# A minibinder against PilT

The starting design was an 83-residue minibinder, modelled against the twitching motility protein PilT from Candidatus Chloroploca asiatica. The target sequence may represent a single domain of that protein.

Target: MAFFVVLGFVRFGTESSPNITNHHLTDICISTITIAELQYGVHKSRNVPQNQHALDLFLIPFIVLEFDDSAAQAYGPLRVMLESQGTPIGSLDMLLAAQAIAHSFIFVTNNTTEFSRIPQLTLEDWTKP

Starting design: SISEEDAQEYVDLLREMAERNGAEFPEEYRVRIRNDSPYPELISTVPFVDEDGNEVDLEIIHRFRRVGDRWRIVGALMRPVSQ

A model of the two together, with the target as the first chain:
């Protein structure tokens, strides 16, 4: 059985959003990088329209987080640090970590073993109670 | 604990958000309430095809915390479930 891994971010200090109507059920962000990987999974599947619909429904409440200049600025020092320690991680994972570091977000992943190599990250695993 | 009224309010809000973005939202979108975890959960299922090509249901799970007089999503995950 395959799990979809939810890689997300939570904004620090999660109170926010006034009673204004149409915003933020949550402070959970999903990276466009994660969305790209999920879209790949949809288009690789045997039933693209059905799986696209499932993904669309899943994404409704979340804030989409683009990879911006601040994340790009965090990426360089992160990559140098990991290389100097001899503890590489995947290239897309480094981009996600850079986003979390740049915004001081909690990084949500079920792959805590790999991401624990990055001391600047605060990790949570939502597949566990 | 999340009530049936809370769950319906959540579904209505999801529909409004989807429609605002021009996305299609199902006429019937059922959610189950699970109040037996540290955070109450709303669970919906949608048709899905897994990596092996099997028809399965995909569970979409949102976990909530009470913040003031509102429920906010504080956790989320998806998982396939066998029929």
């Amino acid at each position: 059985m395959a799990f979809f891994v939810v890689l997300g971010f939570v904004r620090f200090g999660t109170e926010s959003s006034p009673n204004i109507t149409n915003h933020h059920l949550t402070d959970i962000c999903i990276s466009t990088i994660t969305i790209a990987e999920l879209q790949y999974g949809v288009h690789k599947s045997r039933n693209v329209p059905q799986n696209q619909h499932a993904l669309d429904l899943f994404l409704i409440p979340f804030i989409v987080l683009e990879f911006d200049d601040s994340a790009a600025q965090a990426y360089g020092p992160l990559r140098v640090m990991l290389e100097s320690q001899g503890t590489p991680i995947g290239s897309l994972d480094m981009l996600l970590a850079a986003q979390a570091i740049a915004h001081s977000f909690i990084f949500v992943t079920n792959n805590t073993t790999e991401f624990s190599r990055i001391p600047q990250l605060t990790l949570e695993d939502w597949t566990k109670p | 604990s999340i009530s049936e009224e809370d769950a319906q309010e959540y579904v209505d809000l999801l529909r409004e958000m989807a429609e605002r973005n021009g996305a299609e939202f199902p006429e019937e979108y059922r959610v189950r309430i699970r109040n037996d975890s540290p955070y109450p959960e709303l669970i919906s299922t949608v048709p899905f095809v897994d990596e092996d090509g099997n028809e399965v249901d995909l569970e979409i799970i949102h976990r909530f915390r009470r913040v003031g007089d509102r429920w906010r999503i504080v956790g989320a995950l998806m998982r396939p479930v066998s029929q």

The binder's first helix lay against the target's Leu25, Ile60 and Pro61. A following loop and strands 2 and 3 covered a helical stretch of the target, from Gln50 to Ile60. Strand 4 ran past the target's Thr26, Asp27, Phe62 and Phe58 to its N-terminus, while the binder's Arg63 reached the target's Trp126.

Every structure and outcome here came from computational prediction, and none from a laboratory measurement. Each mutant was made from the best design so far, the template, and compared with it.

## The loop after the first helix

The first mutant changed glutamate 24 to serine, and it ranked level with the template. Both side chains only grazed the target's His53 and Leu57, so the negative charge probably contributed little. The edit was not kept.

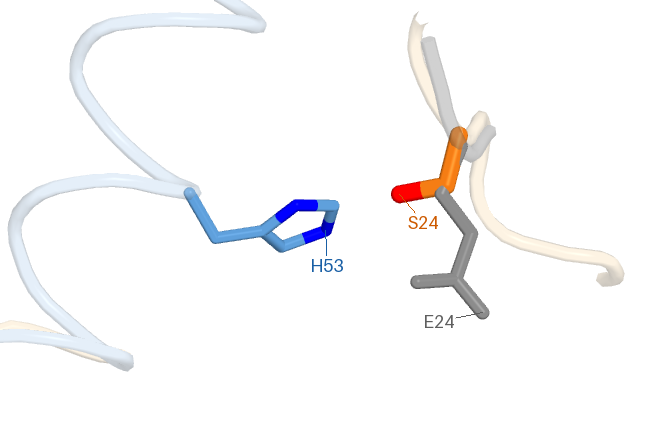
Glutamate 24 to serine near the target's His53, with the old side chain in gray, the new one in orange and target residues in blue. Only one of the repeated predictions is pictured each time, with dashes for its possible hydrogen bonds; some don't hold up in repeat predictions, and the text doesn't count them.

Changing proline 26 to leucine was predicted to diminish binding, and the template stood. The proline had rested on the target's His53 and Leu57, whereas leucine reached only His53. The binder's Leu14 also came away from the target's Pro61, and its Phe25 from the target's Ile60. Proline restricts the backbone, so it may have held this loop in a shape that suited the hydrophobic surface.

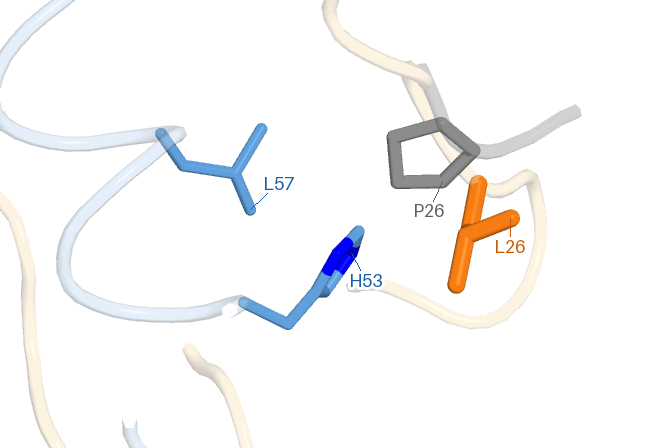
Proline 26 to leucine, with the target's His53 and Leu57.

## Strand 4 and the target's N-terminus

A double mutant, alanine 76 to arginine and methionine 78 to lysine, scored far below the template and was dropped. Ala76 had sat against the target's Phe62 and Met78 against its Phe58. The arginine merely brushed the target's Val6 and Trp126, and the lysine found no stable partner. New contacts appeared elsewhere, but the binder's Ile73 lost its backbone hydrogen bond to the target's Leu25, and the binder's Ile60 left the target's Leu57. Placing charges against an aromatic patch was a likely cause, though neither edit could be blamed individually.

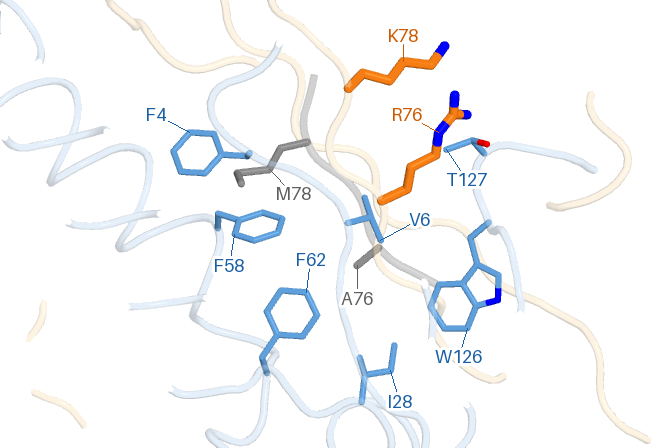
Alanine 76 to arginine and methionine 78 to lysine, with target residues including Phe58, Phe62 and Trp126.

Further along the strand, proline 80 to alanine was predicted to be tolerated. Alanine kept the packing against the target's Met1 and added a backbone hydrogen bond to it. Unlike proline, alanine has an amide hydrogen to donate, but the bond brought no evident gain and the template stayed.

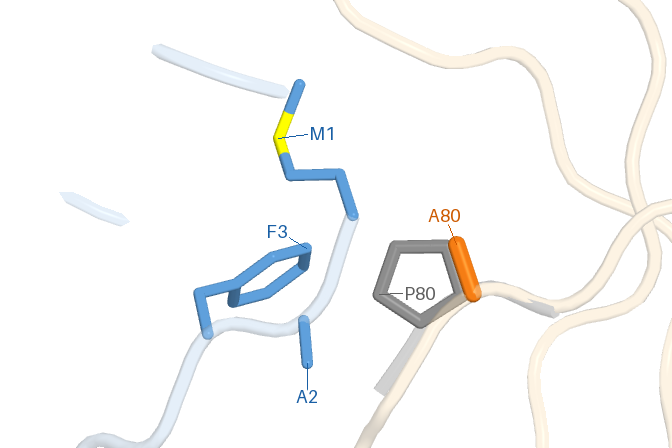
Proline 80 to alanine, beside the target's Met1, Ala2 and Phe3.

## The loop between strands 2 and 3

Glutamate 51 to lysine scored on a par with the template. Neither residue held a lasting contact with the target, which probably explained why reversing the charge mattered so little. The binder's His62 did settle against the target's Phe62, but the edit was not carried forward.

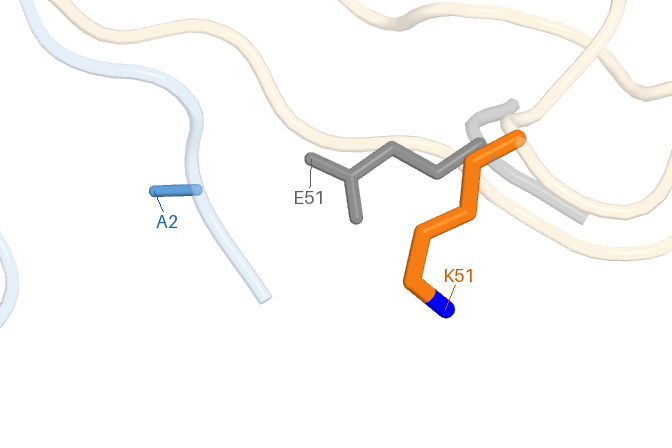
Glutamate 51 to lysine, near the target's Ala2.

Glutamate 51 to glutamine left the ranking essentially unchanged and was also set aside. The neutral side chain stayed clear of the target too, so this position appeared indifferent to charge.

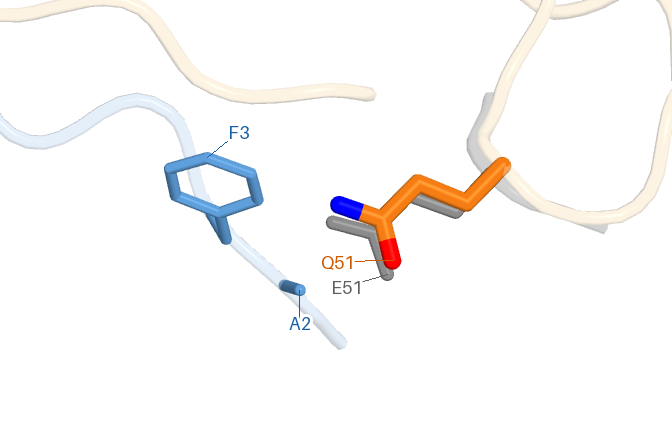
Glutamate 51 to glutamine, near the target's Ala2 and Phe3.

## Facing the target's Trp126

With arginine 63 changed to glutamine on strand 3, the mutant was predicted to bind more weakly and was discarded. The arginine had hydrogen-bonded to the backbone of the target's Trp126. The shorter glutamine made no persistent contact, and nothing new appeared in its place.

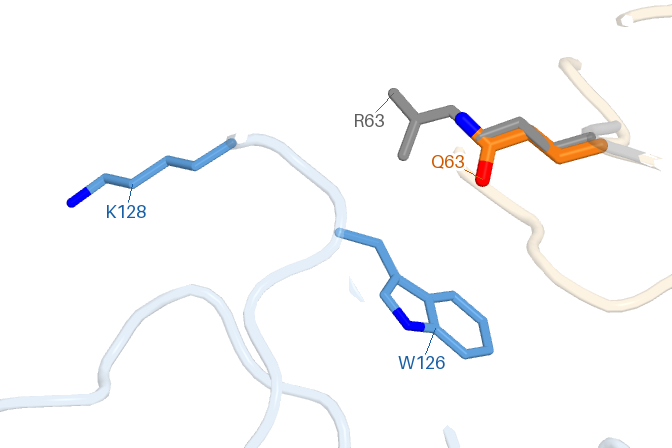
Arginine 63 to glutamine, with the target's Trp126 and Lys128.

Arginine 63 to histidine, together with glycine 75 to alanine, ranked about even with the template, which was retained. Histidine also lost the hydrogen bond. On strand 4, however, where Gly75 had only skimmed the target's Ile28 and Trp126, alanine packed against the tryptophan, as did the binder's Leu77. That nonpolar contact may have made up for the missing bond, although neither edit was tried alone.

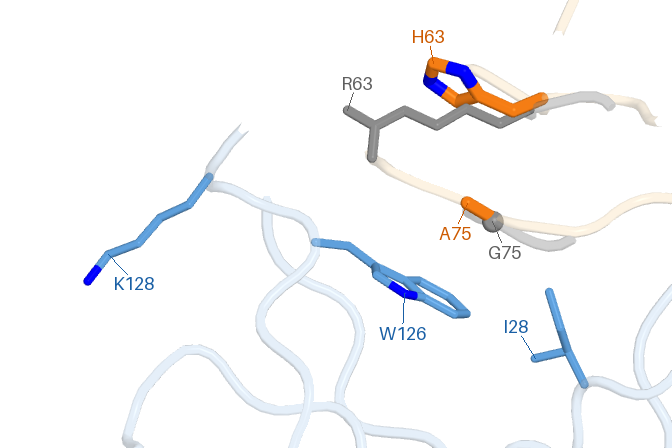
Glycine 75 to alanine and arginine 63 to histidine, with the target's Ile28, Trp126 and Lys128.

## Around the target's N-terminus and phenylalanines

Proline 80 to valine made no appreciable difference to predicted binding and was not adopted. Valine traded packing on the target's Met1 for a backbone hydrogen bond with its Ala2. The binder's Met78 gained a backbone bond to the target's Phe4, while its Glu55 lost the hydrogen bond to the target's Gln50. As with alanine, extra backbone bonding here did not raise the ranking.

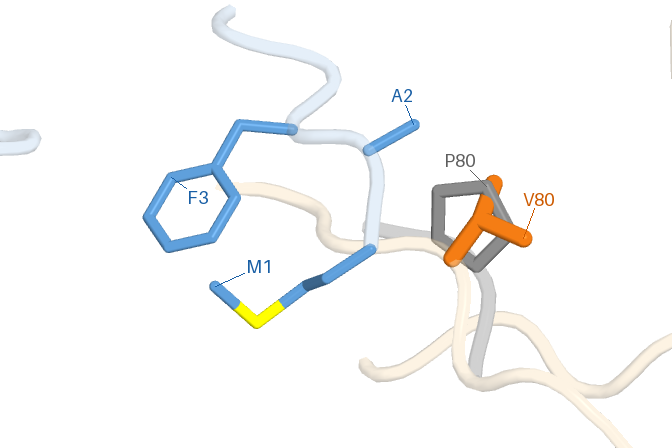
Proline 80 to valine, beside the target's Met1, Ala2 and Phe3.

On strand 2, phenylalanine 48 to tyrosine was predicted to be tolerated, leaving the template in place. Phenylalanine had leaned on the target's Asn51, and tyrosine extended this to Phe4 and Ala54. The backbone bond between the binder's Met78 and the target's Phe4 appeared again. The site seemed to have room for a hydroxyl without rewarding it.

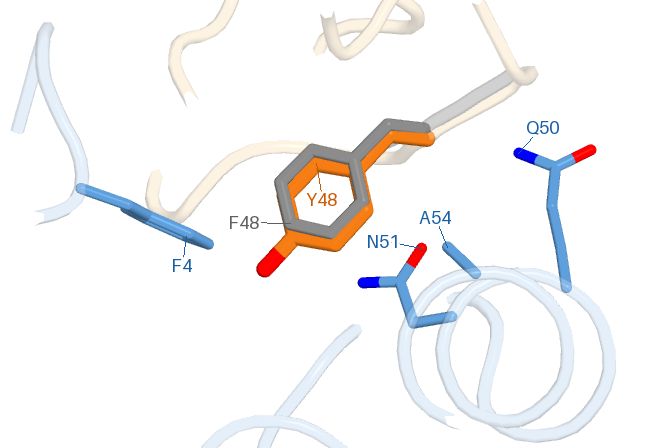
Phenylalanine 48 to tyrosine, among the target's Phe4, Gln50, Asn51 and Ala54.

The mutant combining glycine 75 to leucine with alanine 76 to leucine scored much like the template and was not kept. Leu75 packed against the target's Trp126, and Leu76 spread from the target's Phe62 onto Phe58 and Pro61. Meanwhile the binder's Pro26 slipped off the target's His53. This surface apparently accommodated larger nonpolar side chains, with no net benefit.

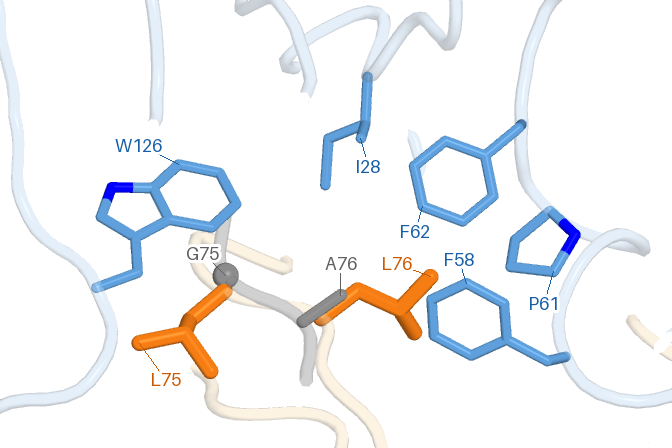
Alanine 76 to leucine and glycine 75 to leucine, with the target's Ile28, Phe58, Pro61, Phe62 and Trp126.

## Strand 3 and the loop after the first helix

Two edits on strand 3, glutamate 55 to proline and histidine 62 to asparagine, were together predicted to boost binding, and this mutant became the template. Proline gave up the glutamate's hydrogen bond to the target's Gln50 and made no regular contact. His62 had lightly touched the target's Phe58, Pro61 and Phe62, while asparagine brushed only Phe62. The contacts did not explain the gain. Proline may have stiffened the backbone, or the smaller asparagine eased the fit, but their effects were not separated.

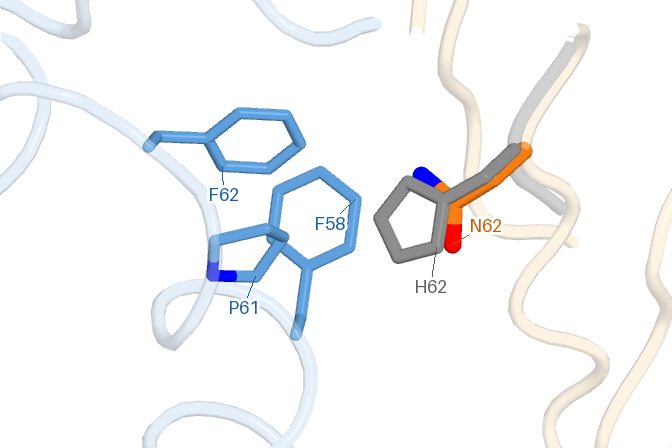
Histidine 62 to asparagine, with the target's Phe58, Pro61 and Phe62.

Arginine 30 to glutamate ranked alongside the new template and was left behind. This loop position had no sustained contact with the target in either form, consistent with a charge reversal having little effect.

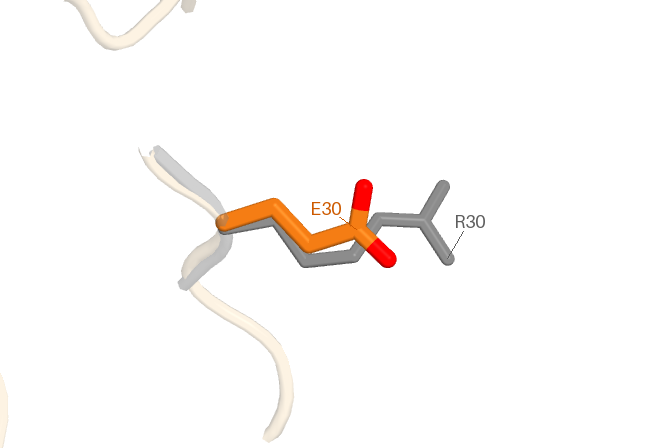
Arginine 30 to glutamate, with no target residue close enough to be drawn.

Glutamate 24 to serine, now on the new template, was again predicted to be neutral and was not retained. Either side chain just skirted the target's His53.

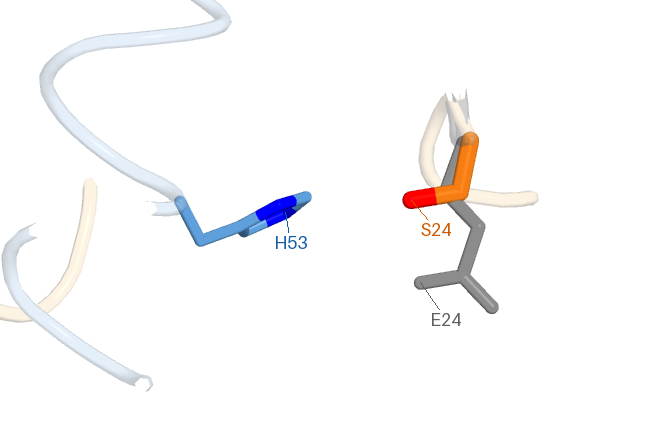
Glutamate 24 to serine, near the target's His53.

## The first helix and strands 2 and 4

In the first helix, tyrosine 10 to methionine ranked higher and became the template. Tyrosine had packed against the target's Leu25, yet methionine made no consistent contact. The binder's Leu13, Met17 and Phe25 also lost their packing on the target's Leu25, Ile60 and Leu57, respectively. In exchange, the binder's Ile73 met the target's Ile28, and its Leu77 met Trp126. Removing the bulky ring may have let the binder settle more closely along strand 4.

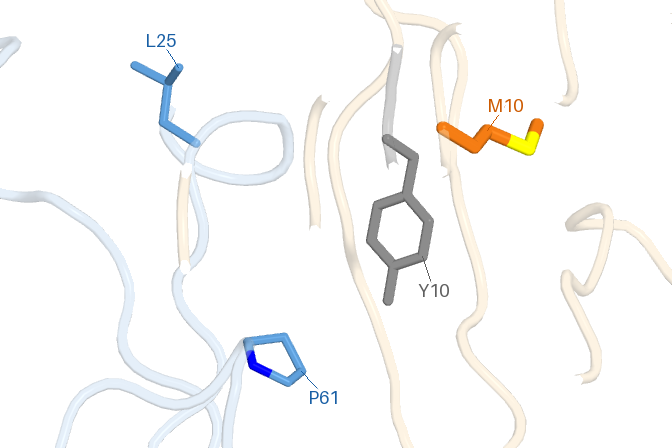
Tyrosine 10 to methionine, with the target's Leu25 and Pro61.

Valine 49 to alanine with leucine 77 to phenylalanine scored about the same as that template, and the pair was not taken up. Alanine lost valine's packing on the target's Asn47 but kept the hydrogen bond to Asn51, which came from the binder's backbone. Phenylalanine stayed on the target's Trp126 and also reached Thr127. The edits may have offset each other, or both may have mattered little.

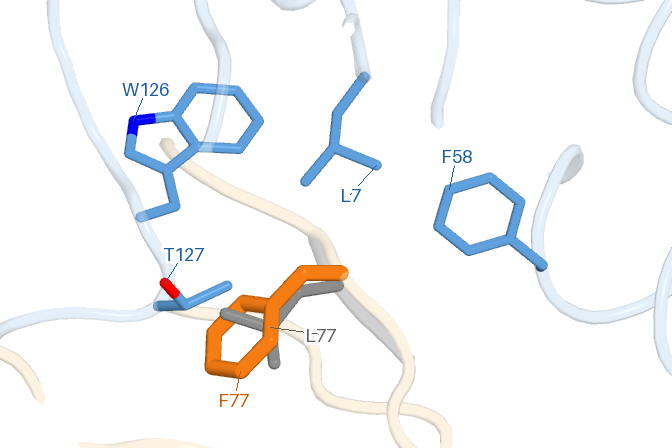
Leucine 77 to phenylalanine, with the target's Leu7, Phe58, Trp126 and Thr127.

## The complete interface

The best design overall carried tyrosine 10 to methionine, glutamate 55 to proline and histidine 62 to asparagine. It ranked far above the starting design, with a confidently predicted interface.

Final design: SISEEDAQEMVDLLREMAERNGAEFPEEYRVRIRNDSPYPELISTVPFVDEDGNPVDLEIINRFRRVGDRWRIVGALMRPVSQ

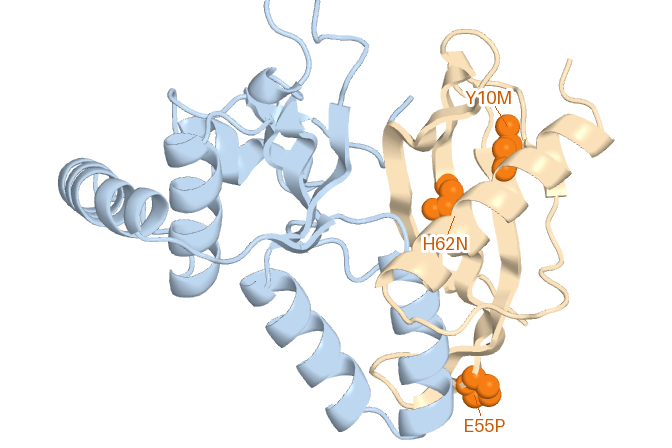
The final complex, with the target in pale blue, the binder in pale orange and side chains that differ from the start as orange spheres.

The predictions favored nonpolar coverage of the target's Leu57, Phe58, Ile60, Pro61 and Phe62. The binder supplied it through Met17 and Ala18 in the helix, Phe25, Pro26 and Tyr29 in the loop, and Ile60, Ile73, Ala76 and Met78 on the strands. Its hydrophobic Leu77 covered the target's Trp126, and an aromatic residue at 48 suited the target's Asn51 and Ala54.

Polar contacts came from the binder's Arg63 to the backbone of the target's Trp126, from its Val49 backbone to the target's Asn51, and from its Arg72 to the target's Thr26 and Asp27. Arg72, like many of the packing residues, was never varied, so its importance remained an inference.

The models preferred methionine to tyrosine at binder position 10, and Pro55 with Asn62 as a pair, while positions 24, 30, 51 and 80 accepted the substitutions tried. They argued against positive charges at 76 and 78 together, leucine in place of Pro26, and giving up Arg63 without a compensating contact. Extra contacts alone were no guarantee of tighter predicted binding.